Client: The target is a SWIM-type domain-containing protein from Eubacteriales: MLRKLLGKVEAGRFGRALAGLQAGWQWEVRHRVFVARGVELRGKVKYSSKVYSVSISPKGASCSCDDFINRGVLCMHIAFVAMAELSHEAAERSAHRQVQEVRAGQ

The starting antibody Fv is: VH: EVKLEESGGGLVQPGGSMKLSCVASRFSLENVWVNWVRQSPEKGLEWVAQIDSEFNEYATHYAESVKGRFTISRDDSKSSVYLQMNNLRAEDTGIYYCTGPSFINWGQGTLVTVSA VL: DIVMTQAAPSVPVTPGESVSISCRSSKSLLYNNRDTQLYWFLQRPGQSPQLLIYRDDTRASGVPDRFSGSGSGTAFTLRISRVEAEDVGVYYCMQEYQNPLTFGAGTKLELK

Predicted structure:
């Protein structure tokens, strides 16, 4: 789901989202529930003094920013959340694998 | 500036059919879900139906009062969402709004009157 | 179904006054991660509903900061400071916690 969503993001918005990830924008998760077709995500993107509400789920995506409100596009905040969540999933898999390796070596 | 515009309402007899349209302008529907909400003096605001984006294969959801009689659909290439209403009843009378994701955008509504 | 109750059908107010509008849900709208699925709308005479507050605490674009939402799992308040003439209309709460989505019956704000 999240990788497919990122593949639909316009290149300029994708680049700004990646810059945000590298700059340490905060993704404050308020809801994360795994479902058959992916994940239901809701929360806040925070950087500088700005706060944006983001929702991503199989039904669609939304953001409180002007880019989304005025155009309905996958804005840089939606893209950033997708990137941050993919990084979180990768870290969870690596931690799980390390636990399994320790147990196997015992 | 109007982003969502409903049309297709009017007078219809009980048991009749009607199709409503909601057209988005300068706003992409491709990645969002859309709702129909109706309003009447007797029942106030009442959620009617929702259609999801392509990510969820355009899954549909209906209020119990309209299941089996109403069909929500969409055509993203025309920036449009539709509500096919069959076997209409007097209690279906009201103003019908289409709304964007998180109910941020509402159309102006189209009046449906079901009367003998 | 989750029943949304707005106990006051109308609230009279003098311009410049502050007012609170209450909404209660028959079930908690708060999931254990601080996510609240409550919305507030204003419908001015002759107009379609306008979103004011969504997810309990986020003001919609263009909504003045004199509007604020607060609440707990089943009890919610919309506060309007320094009420203006343009604030006249019917205020609705709505839940998006579960289908079917449900609205309160509305509270009419009247200038007196």
């Amino acid at each position: 789901m999240l990788r497919k969503l990122l593949g639909k993001v316009e290149a300029g918005r994708f680049g700004r989202a990646l810059a945000g990830l590298q700059a340490g924008w905060q993704w404050e998760v308020r809801h994360r529930v795994f479902v058959a077709r992916g994940v239901e995500l809701r929360g806040k993107v925070k950087y500088s003094s700005k706060v944006y509400s983001v929702s991503i789920s199989p039904k669609g995506a939304s953001c409180s920013c002007d880019d989304f409100i005025n155009r309905g596009v996958l804005c840089m905040h939606i893209a950033f959340v997708a990137m941050a969540e993919l990084s979180h999933e990768a870290a969870e898999r690596s931690a799980h694998r390390q636990v399994q390796e320790v147990r196997a070596g015992q | 500036e109007v982003k969502l515009e409903e049309s297709g309402g009017g007078l219809v007899q009980p048991g009749g059919s009607m199709k409503l349209s909601c057209v988005a302008s300068r706003f992409s529907l491709e990645n969002v879900w859309v709702n129909w909400v109706r309003q009447s003096p007797e029942k106030g605001l009442e959620w009617v139906a929702q259609i999801d984006s392509e990510f969820n294969e355009y899954a549909t959801h209906y209020a119990e009062s309209v299941k089996g009689r109403f069909t929500i659909s969409r055509d993203d290439s025309k920036s449009s969402v539709y509500l096919q209403m069959n076997n209409l009843r007097a209690e279906d009378t009201g103003i019908y709004y289409c709304t964007g994701p998180s109910f941020i955008n509402w159309g102006q509504g189209t009046l449906v009157t079901v009367s003998a | 179904d989750i029943v949304m109750t707005q106990a006051a059908p109308s609230v009279p107010v003098t311009p410049g006054e502050s007012v609170s509008i209450s909404c209660r849900s028959s079930k908690s709208l708060l999931y254990n991660n601080r996510d609240t699925q409550l919305y507030w709308f204003l419908q001015r005479p002759g107009q379609s509903p306008q979103l004011l507050i969504y997810r309990d605490d986020t003001r919609a674009s263009g909504v003045p900061d004199r509007f604020s939402g607060s609440g707990s799992g089943t009890a919610f308040t919309l506060r309007i400071s320094r009420v203006e003439a343009e604030d006249v209309g019917v205020y609705y709460c709505m839940q998006e916690y579960q289908n079917p989505l449900t609205f309160g019956a509305g509270t009419k704000l009247e200038l007196k």

Consultant: All structures and binding effects here are computed predictions, not measurements.

Client: Numbering sequentially along the heavy (H:) and light (L:) chains, is D to W at position H:52, with D to S at position L:35, an improvement?

Consultant: No, it's a predicted step backward. H:W52 keeps the aspartate's contact with target K59 and adds P58 (target residues carry no prefix). L:S35 gives up packing against R30 and histidine H31, plus a salt bridge to R42. Either substitution could be responsible, and the starting design remains the current lead.

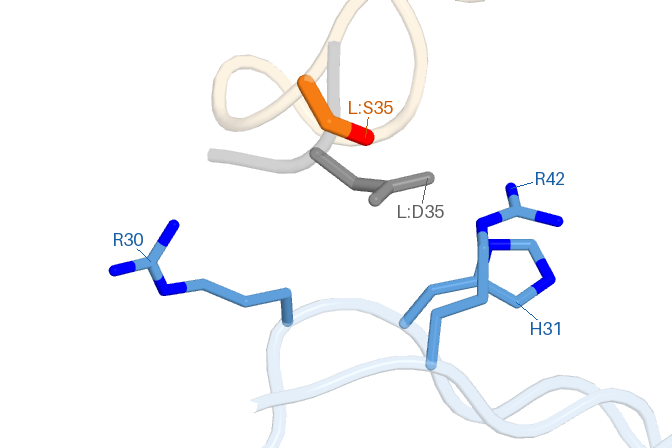
D to S at position L:35, with the old side chain gray, the new one orange, and target R30, H31 and R42 blue. Only one of the repeated predictions is pictured each time, with dashes for its possible hydrogen bonds; the text counts only contacts that most of the models share.

Client: Do P to W at position H:101 and T to A at position L:58 leave affinity intact?

Consultant: No, predicted affinity drops. The CDR-H3 proline rests against S62 and F68, whereas tryptophan keeps only F68, and neighboring H:S102 loses its hydrogen bond to S62. L:A58 lacks the hydroxyl for threonine's bonds to K44 and S53, so both sites may contribute.

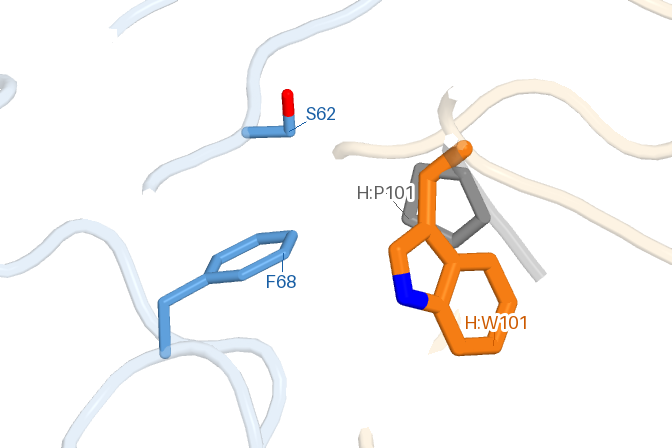
P to W at position H:101, beside target S62 and F68.

Client: How is the interaction altered by P to M at position H:101, R to N at position L:34 and D to Y at position L:35?

Consultant: It is greatly diminished in the model. H:M101 trades S62 for I69 while keeping F68. In CDR-L1, L:N34 only grazes R30, and L:Y35 lies against R30 and R42 without a salt bridge. Both proline replacements fare poorly, hinting that its rigidity matters, though neither comes alone.

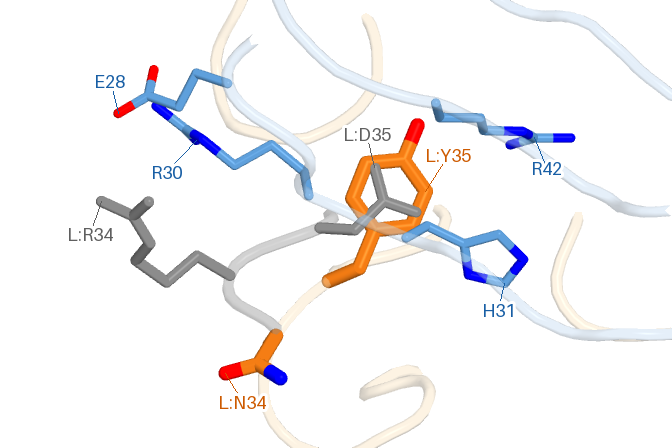
D to Y at position L:35 and R to N at position L:34, with target E28, R30, H31 and R42.

Client: How does S to A at position H:28, with N to R at position H:31, fare against the current lead?

Consultant: Far worse, with no reliable bound arrangement predicted. In the lead, these CDR-H1 residues make backbone hydrogen bonds to R71 and A61 respectively, and H:N31 also contacts K8 and L74. A long, positive arginine may sit badly beside K8.

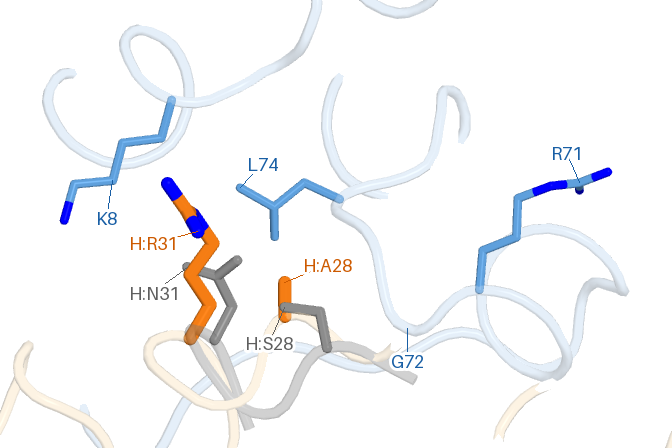
N to R at position H:31 and S to A at position H:28, with target K8, R71, G72 and L74.

Client: Do E to D at position H:57 and D to I at position L:35 push affinity up or down?

Consultant: Down, by prediction. The shorter H:D57 keeps the salt bridge to R37 but no longer nestles against it, and H:N56 loses its hydrogen bond to that arginine. L:I35 retains only R30 of the aspartate's partners. The looser hold on R37 may be part of the cost.

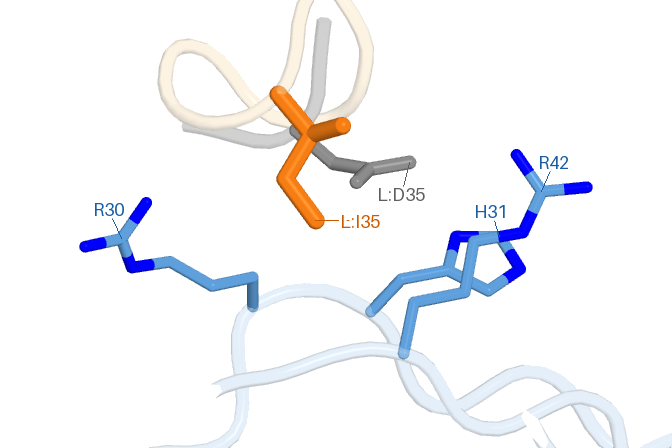
D to I at position L:35, near target R30, H31 and R42.

Client: Is a variant with F to P at position H:27, D to F at position H:52 and F to Y at position H:55 an improvement?

Consultant: No, it's a large predicted step backward, and the complex is too uncertain to read. In the lead, H:F27 covers I69, R71 and G72, H:D52 meets K59, and H:F55 lies against K4, L5, K8 and P58. Proline removes an aromatic surface and could distort CDR-H1, but that is conjecture.

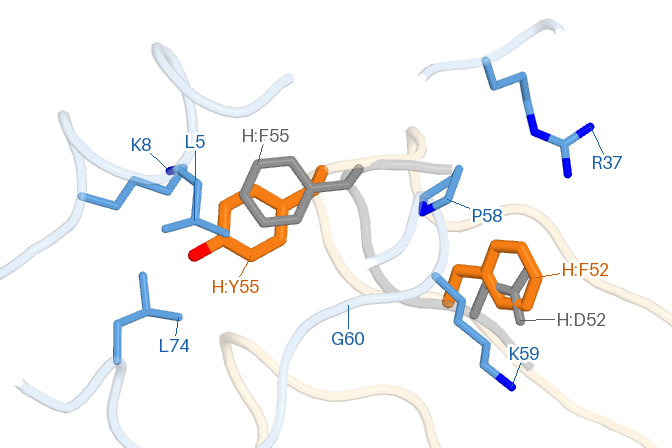
F to Y at position H:55 and D to F at position H:52, with target residues including L5, K8, P58 and K59.

Client: Does affinity survive E to T at position H:57, R to Q at position L:34 and E to P at position L:96?

Consultant: No, computed affinity falls steeply. Two salt bridges disappear, from H:E57 to R37 and from L:E96 to K59. L:Q34 stays against R30 and removes a like-charge pairing, but any benefit seems too small to offset losing those acids.

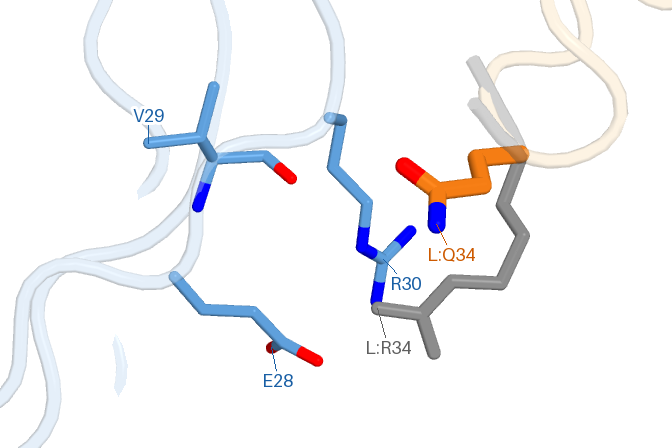
R to Q at position L:34, beside target E28, V29 and R30.

Client: State how E to Q at position H:30, F to W at position H:55 and Y to T at position L:31 alter the interaction.

Consultant: The predicted interaction is enhanced, and this variant becomes the current lead. In CDR-H2, H:W55 keeps L5 and exchanges K4, K8 and P58 for G60, A61 and L74, while its backbone bonds to R37. The larger ring plausibly suits this more nonpolar patch. L:T31 replaces tyrosine's packing against target H31 and V33 with a hydrogen bond to that histidine, which L:N32 now bonds to as well. H:Q30 gives up the K8 salt bridge. No single substitution can take the credit.

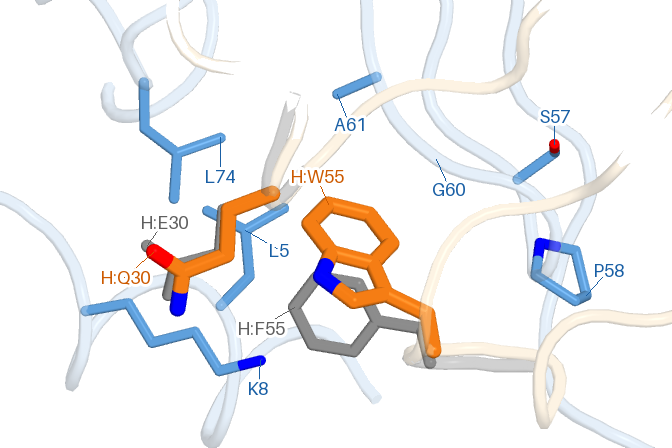
F to W at position H:55 and E to Q at position H:30, with target residues including L5, K8, G60, A61 and L74.

Client: How does a variant with V to Y at position H:32, I to L at position H:104 and D to E at position L:57 compare with this lead?

Consultant: It fares far worse in the prediction. L:E57 loses the aspartate's salt bridges to R30 and K44 despite having the same charge, suggesting that length matters. H:L104 still meets F68 and I69. H:Y32 reaches beyond F68 to G72, and its bulk may shift CDR-H1, since H:S28 loses its backbone bond to R71.

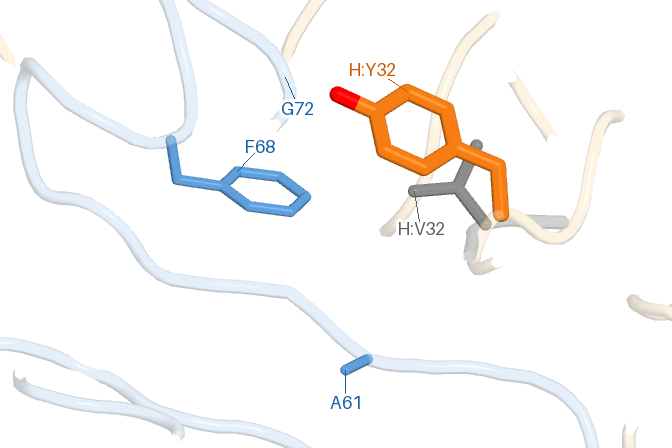
V to Y at position H:32, near target A61, F68 and G72.

Client: Which way do D to R at position H:52 and S to G at position L:61 push affinity?

Consultant: Sharply down, by prediction, with no dependable binding geometry. H:D52 lies against K59, so arginine would presumably bring two positive charges together. Glycine also removes the serine that hydrogen-bonds to target D66 in the lead.

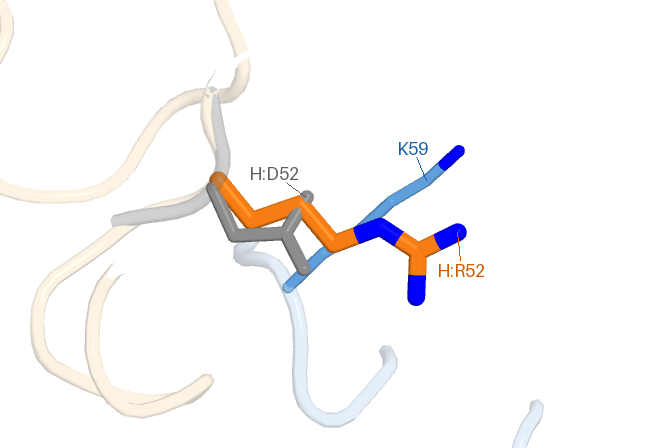
D to R at position H:52, overlaid on the current lead's pose beside target K59.

Client: Is S to K at position H:53, with N to F at position H:105, an improvement?

Consultant: No, it's a major predicted setback, and the binder's placement is unresolved. H:S53 normally hydrogen-bonds to the backbone of K59, and H:N105 to that of I69. Lysine may be too long for such a close approach, and a phenyl ring cannot replace asparagine's hydrogen bonding.

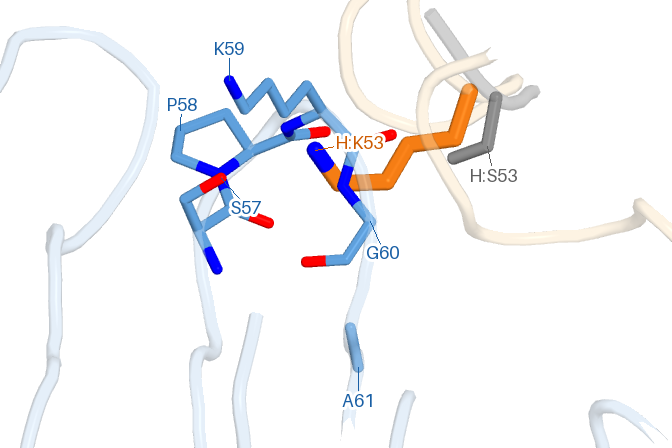
S to K at position H:53, overlaid on the current lead's pose beside target S57 through A61.

Client: Do W to F at position H:55, N to V at position H:105 and D to W at position L:35 leave affinity intact?

Consultant: No, expected affinity drops a long way. H:F55 returns to its original partners, leaving G60, A61 and L74. H:V105 loses the bond to I69, while bulky L:W35 rests on R30, R42 and G43 with no salt bridge. This fits a preference for tryptophan at H:55 without proving it.

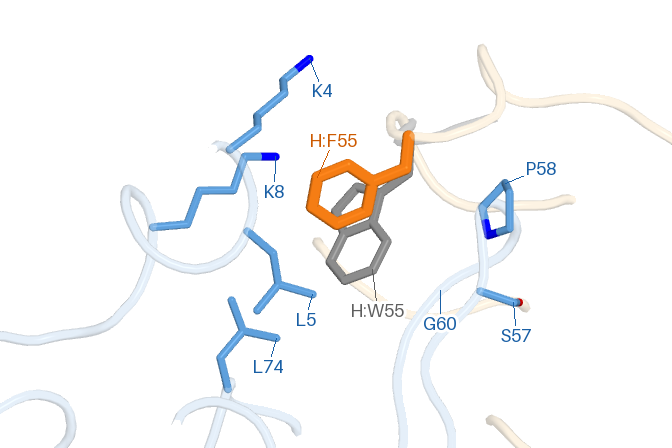
W to F at position H:55, with target residues including K4, L5, K8, P58 and L74.

Client: What do S to G at position H:53 and Y to K at position L:54 do to the interaction?

Consultant: The modelled interaction is much diminished. H:G53 keeps the backbone-to-backbone bond with K59 but loses the one made by serine's hydroxyl. The framework residue L:Y54 lies against target S53 and S64 and hydrogen-bonds to S64, whereas lysine scarcely reaches them. A flexible, charged chain is probably a poor substitute for that ring.

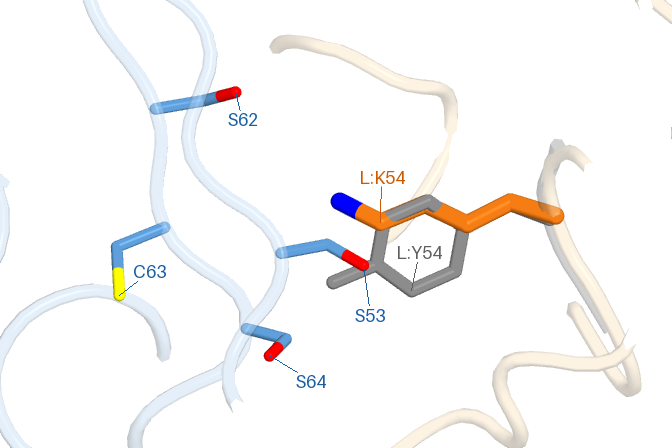
Y to K at position L:54, beside target S53, S62, C63 and S64.

Client: Briefly, how does a variant with S to I at position H:53, I to L at position H:104 and N to E at position L:32 fare?

Consultant: Far worse, and no trustworthy complex is predicted, so new contacts cannot explain it. Isoleucine has no hydroxyl to offer the K59 backbone. The other substitutions may disturb H:I104's fit against F68 and I69, and L:N32's bond to target H31.

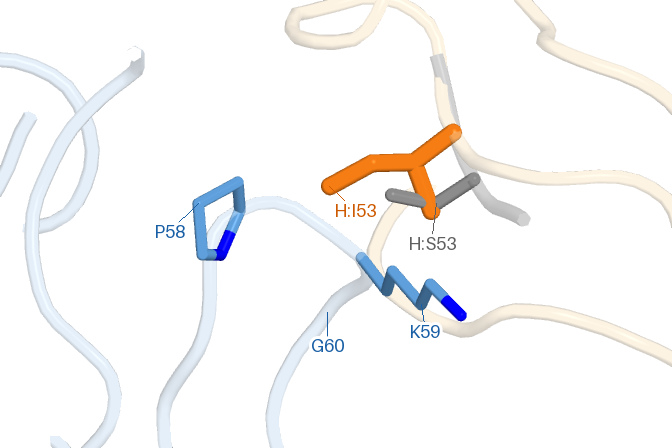
S to I at position H:53, near target P58, K59 and G60.

Client: Does affinity go up or down with S to T at position H:53, S to T at position H:102 and T to S at position L:31?

Consultant: Down, in the model. H:T53 preserves both bonds to K59, but H:T102 loses the hydrogen bond to S62, and L:S31 the one to target H31. All three keep a hydroxyl, so its exact placement appears to count.

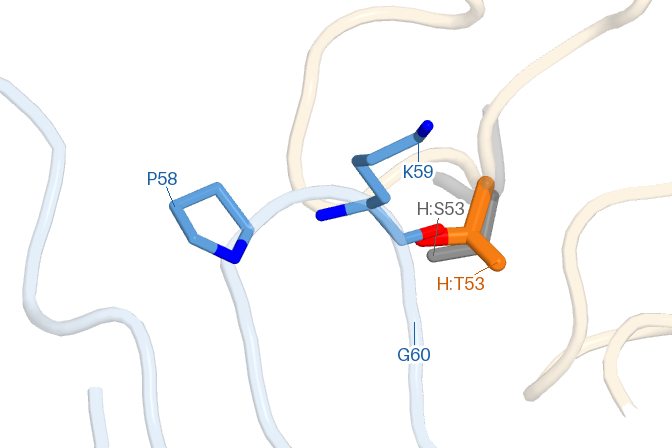
S to T at position H:53, near target P58, K59 and G60.

Client: Is S to D at position H:102, with D to A at position L:35, an improvement over the current lead?

Consultant: Yes, a predicted improvement, and both substitutions are kept. H:D102 maintains the hydrogen bond to S62, for which a carboxylate is a good acceptor. L:R55 also gains a bond to S62, and H:F27 reaches F68, although H:N105 loses its bond to I69. L:A35 touches only R30, so the salt bridge from that position to R42 is evidently dispensable here. The two substitutions' shares cannot be separated.

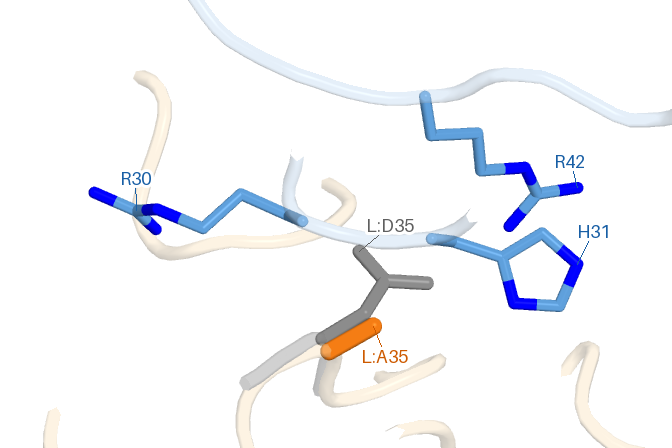
D to A at position L:35, near target R30, H31 and R42.

Client: Which design is best overall?

Consultant: That last variant, which carries H:Q30, H:W55, H:D102, L:T31 and L:A35. Its interface is confidently modelled, and it is predicted to bind better than the start: VH: EVKLEESGGGLVQPGGSMKLSCVASRFSLQNVWVNWVRQSPEKGLEWVAQIDSEWNEYATHYAESVKGRFTISRDDSKSSVYLQMNNLRAEDTGIYYCTGPDFINWGQGTLVTVSA VL: DIVMTQAAPSVPVTPGESVSISCRSSKSLLTNNRATQLYWFLQRPGQSPQLLIYRDDTRASGVPDRFSGSGSGTAFTLRISRVEAEDVGVYYCMQEYQNPLTFGAGTKLELK

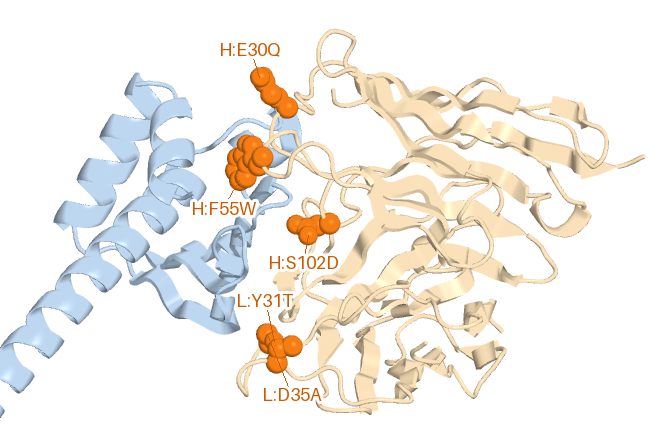
The final complex, with the target pale blue, the binder pale orange and side chains that differ from the start as orange spheres.

Client: What does this target want from a binder?

Consultant: The predictions favor a close heavy-chain fit along target P58 to S62, with aromatic H:W33 and H:W55, small polar H:S53, and a hydrogen-bond partner for S62 such as H:D102. Around F68 and I69 they favor nonpolar H:F27, H:V32, H:P101 and H:I104, with CDR-H1's backbone bonds preserved. Acids at H:57, L:57 and L:96 complement R37, K44 and K59 respectively, while threonines at L:31 and L:58 supply hydrogen bonds.

The predictions disfavor bulky or positive residues at H:52 and H:53, arginine at H:31, lysine at L:54 and large replacements for H:P101. Some salt bridges can be spared, as at H:30 and L:35, yet even conservative swaps can break contacts. Because every variant combines substitutions, each of these preferences remains an inference.